Student: The target is phosphoribosyl-ATP pyrophosphatase from Mycobacterium bovis: MQQSLAVKTFEDLFAELGDRARTRPADSTTVAALDGGVHALGKKLLEEAGEVWLAAEHESNDALAEEISQLLYWTQVLMISRGLSLDDVYRKL

The starting nanobody is: QLQLVESGGGLVQAGGSMRLSCAASRNIDFYGVGWHRQAPGKQRELVAKIVGTTTNYADSVKGRFTISRDNTKNTVYLQMNSLKVEDTAVYYCAARVMDDSPLYWGQGTQVTVSS

The predicted pose of the binder on its target:
């Protein structure tokens, strides 16, 4: 099944979040998170990792996929907060 | 999963006030949180939202409704003043972590404004 333009990749998301960090729309959740600082982002990342674990143990595949998608989001917000590029991270894989 | 539970709805006289609460099951400090409403036979509409410190309101409620949050309680409020019969609806709390992601929805709370 093909969903043209409906599927957002990790790279698509990073470009989108980077643009929001640069343009800073007034009601952007990403901008609000970036303004919260690295300490708060780190706590949120840990919280989301915990939700992924709980979903893997106790919830549906749909719920698990949802938690994983949020972990990917928070990882990217942290990367942007510290000025990391995708290549910075990919080179460590 | 994020769970949202609304409370505070009920019957209120036109011109009166009411405060709705939305309690979240986890920290929502960075989430976009909003109140939506659905009157009988109408589509669900955004009433108010808060992202960080930025608030937005539907034109029909500006000056009468105020959205706020208490991050120590993971709770978002909708203060409704000068209520009108047309404000009668089921009010839903909704939240999202990303600007374009699907919304998590509460179960809704009925608000009925009588003349």
């Amino acid at each position: 099944m093909q969903q043209s333009l409906a599927v957002k990749t990790f790279e698509d998301l990073f470009a989108e979040l980077g643009d929001r960090a640069r343009t800073r729309p007034a009601d952007s959740t990403t901008v609000a998170a970036l303004d919260g600082g690295v300490h708060a982002l780190g706590k949120k990342l840990l919280e989301e990792a915990g939700e992924v674990w709980l979903a893997a143990e106790h919830e549906s595949n749909d719920a698990l996929a949802e938690e994983i998608s949020q972990l990917l989001y928070w990882t990217q917000v942290l990367m942007i907060s510290r000025g990391l590029s995708l290549d910075d991270v990919y080179r460590k894989l | 999963q994020l769970q949202l539970v609304e409370s505070g709805g009920g019957l209120v006289q036109a011109g009166g006030s009411m405060r709705l609460s939305c309690a979240a099951s986890r920290n929502i400090d960075f989430y976009g949180v909003g109140w939506h409403r659905q009157a009988p036979g109408k589509q669900r509409e955004l009433v108010a939202k808060i992202v960080g410190t930025t608030t937005n309101y539907a034109d029909s409620v500006k000056g009468r409704f105020t959205i706020s949050r208490d991050n120590t309680k993971n709770t978002v409020y909708l203060q409704m003043n000068s209520l009108k019969v047309e404000d009668t609806a089921v009010y839903y709390c909704a939240a999202r972590v990303m600007d374009d992601s699907p919304l998590y929805w509460g179960q809704g709370t009925q608000v009925t404004v009588s003349s």

Numbering each chain sequentially, what does the site look like?

Tutor: It is mostly helical. The target offers an acidic patch around Glu48, Glu51 and Glu67, the aromatic pair Tyr73 and Trp74, and a loop from Ala26 to Ser28. All structures and effects on binding here are computed, so treat them as plausible estimates rather than measurements.

Student: Each candidate is built on the best design so far, the reference. What does the swap M98G in CDR3 do?

Tutor: It is predicted to diminish binding. The binder's Met98 rests against target Tyr73, which glycine hardly reaches. Losing that hydrophobic contact probably explains the result, and methionine stays.

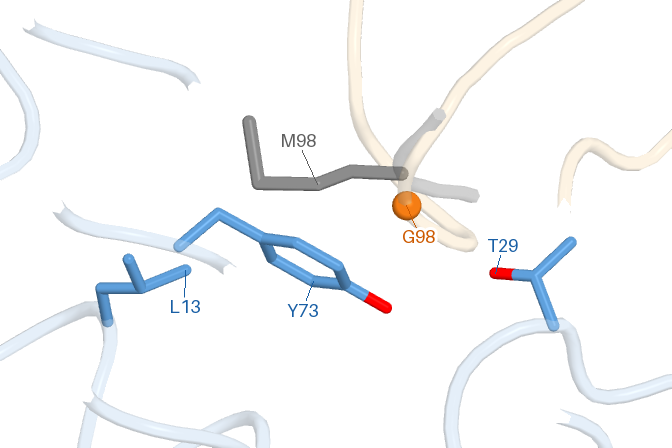
M98G near target Leu13, Thr29 and Tyr73, with the old side chain gray, the new one orange and target residues blue. Dashes in these pictures mark polar contacts in a single prediction; the discussion ignores those that don't recur across predictions.

Student: And N56Y in CDR2?

Tutor: The predicted effect is probably negative, so the reference stands. Asn56 only grazes target Asp27, and tyrosine finds no lasting partner. Such a small local change offers little explanation.

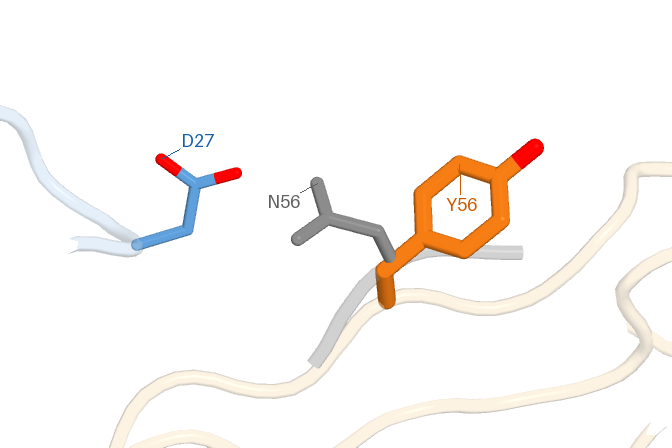
N56Y beside target Asp27.

Student: What about D100N in CDR3?

Tutor: Predicted binding is about the same, and the swap is not kept. Asp100 forms a salt bridge with target Arg20 but lies near the like-charged Glu16. Neutral asparagine merely brushes Arg20, so lost attraction and relieved repulsion may cancel.

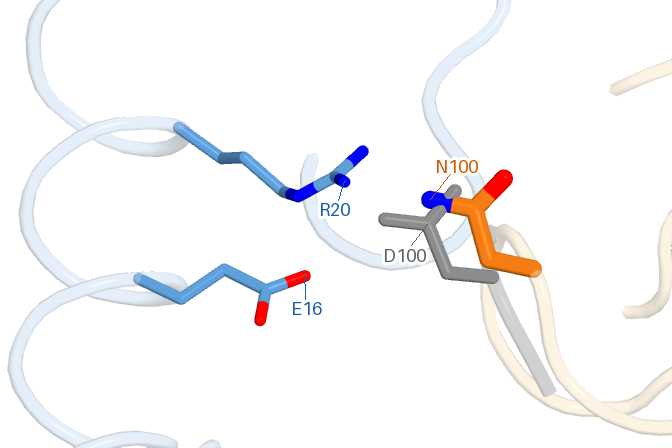
D100N with target Glu16 and Arg20.

Student: Suppose N27R in CDR1 comes together with Y104T in CDR3?

Tutor: The pair is predicted to diminish binding and is dropped. Arg27 keeps the backbone hydrogen bond to target Lys44 and adds contacts with Glu47 and Lys43, though Lys43 shares its charge. Thr104 loses the tyrosine's hydrogen bonds to target Glu66 and Gln70. Either swap could be responsible.

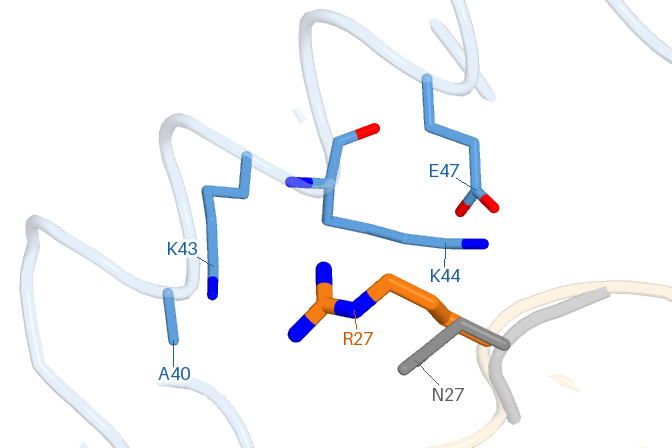
N27R among target Ala40, Lys43, Lys44 and Glu47.

Student: How does T54V in CDR2 fare?

Tutor: The predicted effect is neutral, so threonine remains. Thr54 lies against target Ala26 and Asp27 and hydrogen-bonds to the Ala26 backbone. Valine, lacking the hydroxyl, only skims both, which suggests that bond contributes little.

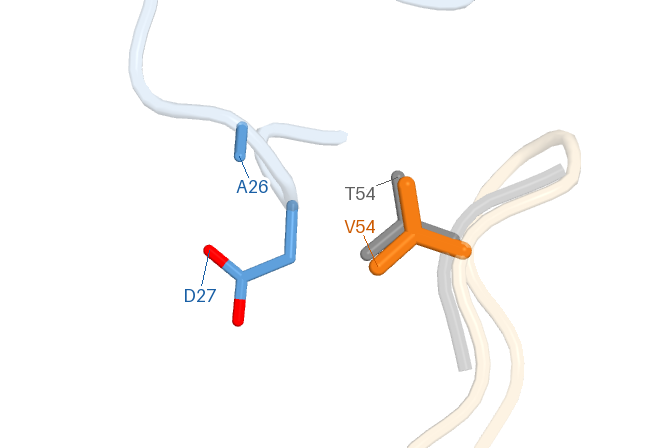
T54V next to target Ala26 and Asp27.

Student: Back in CDR3, what does D100G do?

Tutor: It leaves predicted binding essentially unchanged, and the reference holds. Glycine gives up both the bridge to target Arg20 and the repulsion from Glu16, consistent with the balance inferred for asparagine.

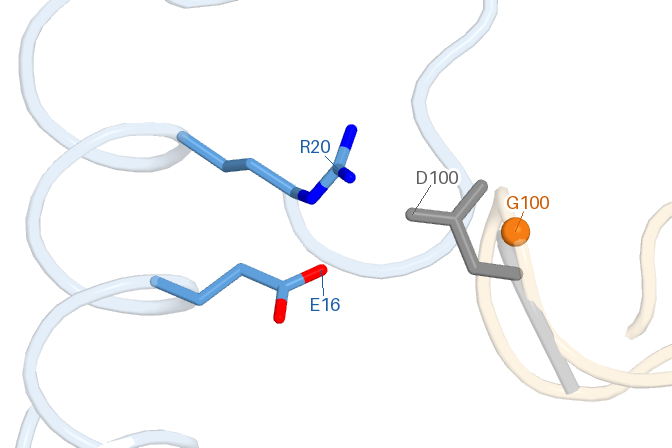
D100G with target Glu16 and Arg20.

Student: And R26H in CDR1?

Tutor: The predicted effect is negative, so arginine stays. Arg26 forms salt bridges with target Glu48, Glu51 and Glu67. Histidine contacts Glu47 and hydrogen-bonds to Glu51, but being shorter and mostly uncharged, it presumably suits this acidic patch less well.

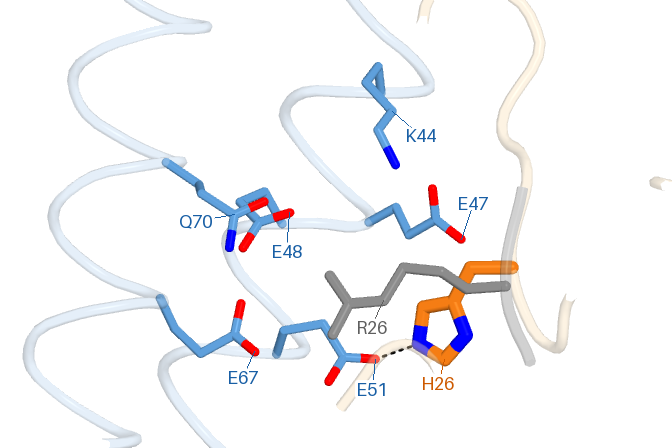
R26H amid target Lys44, Glu47, Glu48, Glu51, Glu67 and Gln70.

Student: What happens with S101W in CDR3?

Tutor: It is predicted to boost binding, and this candidate becomes the reference. Serine has no stable contact, whereas tryptophan lies against target Gln70 and Tyr73. The binder's Met98 also gains contact with target Leu13, Glu16 and Leu17. Burying more surface is the likely benefit.

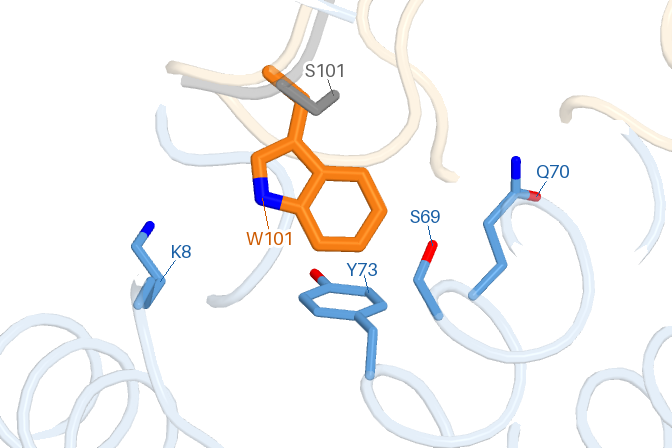
S101W near target Lys8, Ser69, Gln70 and Tyr73.

Student: With Trp101 in place, what about F30G in CDR1?

Tutor: The predicted effect is strongly negative, so the swap is discarded. Phe30 nestles against target Ala32, Ala33, Gly36, Ala40 and Trp74, where the small residues seem to leave room for a ring. Glycine only brushes Thr29 and Trp74, probably leaving that hollow unfilled.

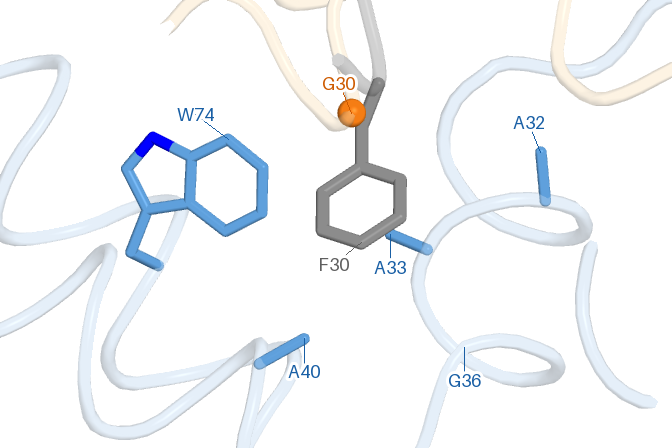
F30G with target Ala32, Ala33, Gly36, Ala40 and Trp74.

Student: And F30D at the same position?

Tutor: It too is predicted to diminish binding greatly, and Phe30 stays. No reliable arrangement of the complex emerges, so the new contacts are unknown. A plausible cause is the cost of burying a charge against a nonpolar surface.

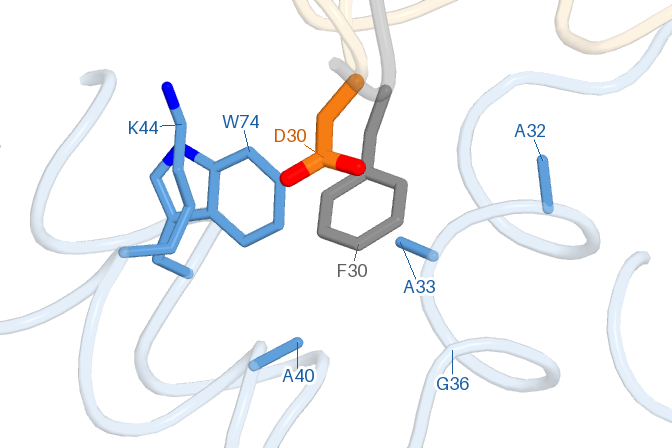
F30D with target Ala32, Ala33, Gly36, Ala40, Lys44 and Trp74.

Student: What does G32A, also in CDR1, do?

Tutor: The predicted effect is neutral, and glycine is retained. Both residues make only glancing contact with target Thr29, so the extra methyl group appears to add nothing.

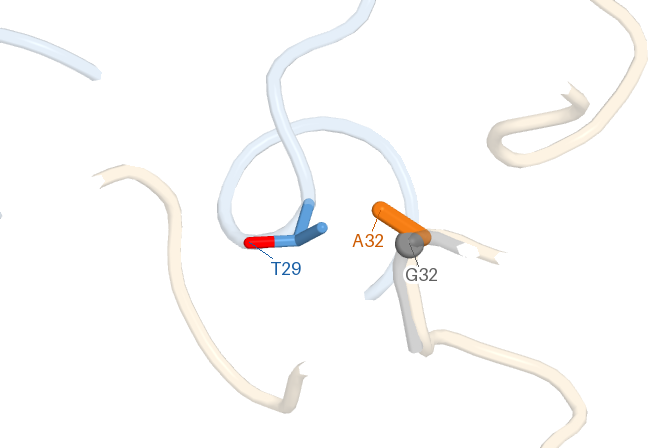
G32A beside target Thr29.

Student: How about M98F in CDR3?

Tutor: The predicted effect is positive, and Phe98 joins Trp101 in the reference. It touches the same target residues as methionine: Leu13, Glu16, Leu17, Arg20 and Tyr73. The rigid ring may fill that space better, which fits the loss with glycine. The binder's Asp100 also regains its bridge to target Arg20.

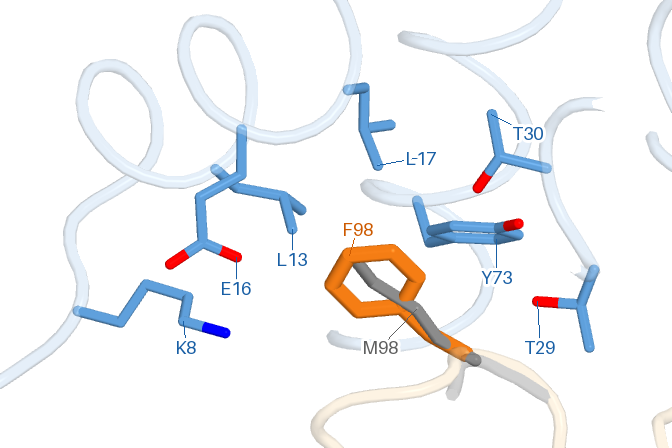
M98F among target residues including Leu13, Glu16, Leu17 and Tyr73.

Student: What if Y31W in CDR1 is combined with V97I in CDR3?

Tutor: Together they are predicted to boost binding, and both enter the reference. Trp31, like the tyrosine, only skims target Thr29, Lys44, Gln70 and Trp74. Ile97 keeps valine's backbone hydrogen bond to target Thr29 and its packing against Gln70, Tyr73 and Trp74. Larger side chains may fit more snugly, but these contacts neither explain the gain nor single out one swap.

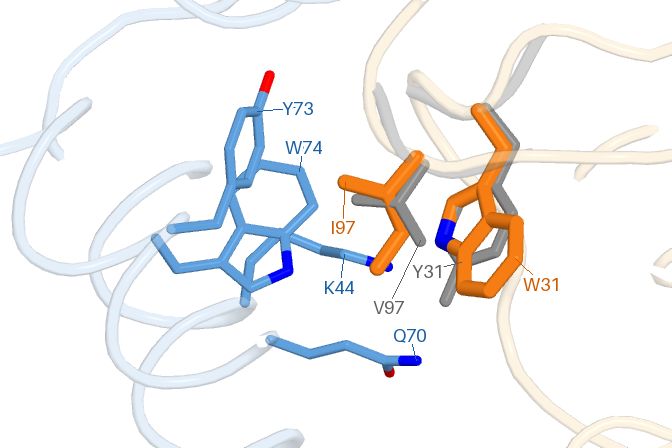
Y31W and V97I near target Lys44, Gln70, Tyr73 and Trp74.

Student: And from there, W31F with I97V?

Tutor: The predicted effect is negative, so Trp31 and Ile97 remain. Phe31 touches the target lightly and no longer reaches its Gln70, while valine keeps isoleucine's partners. Bulk may again matter, but both positions shrink at once, so their roles stay entangled.

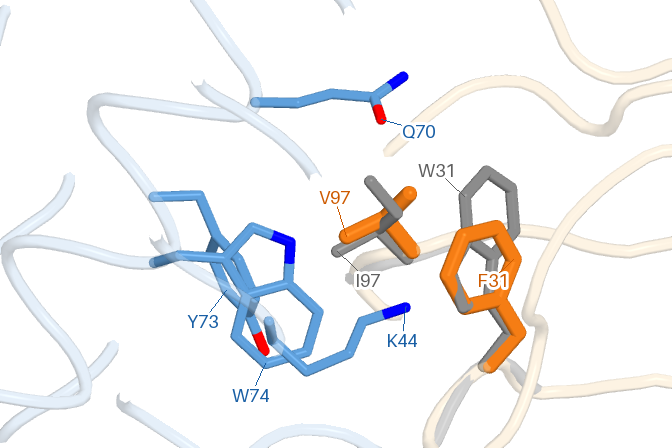
W31F and I97V near target Lys44, Gln70, Tyr73 and Trp74.

Student: What about T54V in CDR2 with W101F in CDR3?

Tutor: Predicted binding holds roughly level, and neither swap is adopted. Val54 loses the hydrogen bond but still rests on target Ala26 and Asp27. Phe101 keeps target Gln70 and Tyr73 while trading Leu13 for Ser69, suggesting that a smaller ring can serve here.

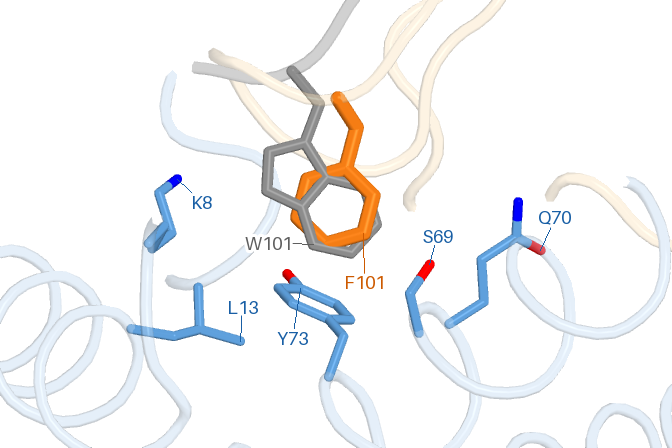
W101F with target Lys8, Leu13, Ser69, Gln70 and Tyr73.

Student: Which design comes out best overall?

Tutor: The one carrying Y31W, V97I, M98F and S101W. Its interface is modelled with confidence, and the predicted effect relative to the start is strongly positive. Its sequence is: QLQLVESGGGLVQAGGSMRLSCAASRNIDFWGVGWHRQAPGKQRELVAKIVGTTTNYADSVKGRFTISRDNTKNTVYLQMNSLKVEDTAVYYCAARIFDDWPLYWGQGTQVTVSS

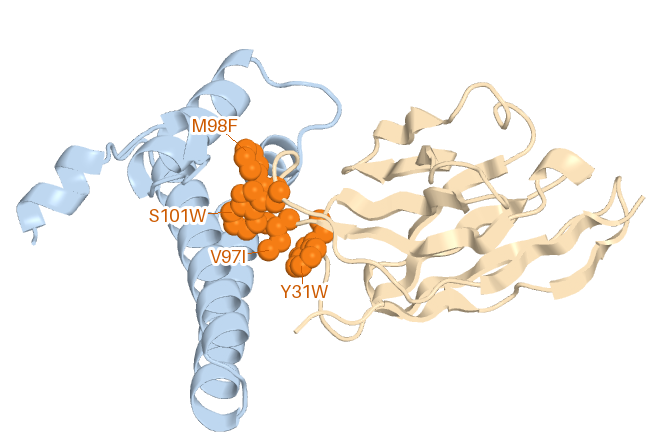
The final complex, with the target pale blue, the binder pale orange and the side chains that differ from the start as orange spheres.

Student: So what does this target want from a binder?

Tutor: The predictions favor a hydrophobic core with polar contacts around it. In CDR1, they favor Phe30 against the target's alanine-rich surface and Trp74, and the long, positive Arg26 at its glutamates. In CDR3, they favor aromatic rings at 98 and 101 around target Tyr73. The binder's Trp31 and Ile97 are favored as a pair, and its Tyr104 may help through hydrogen bonds, though no candidate isolates it.

Binder positions 32, 54 and 100 tolerate the swaps tried. The predictions argue against glycine at 98, histidine at 26 and probably tyrosine at 56, and most strongly against removing the ring at 30 or replacing it with a negative charge.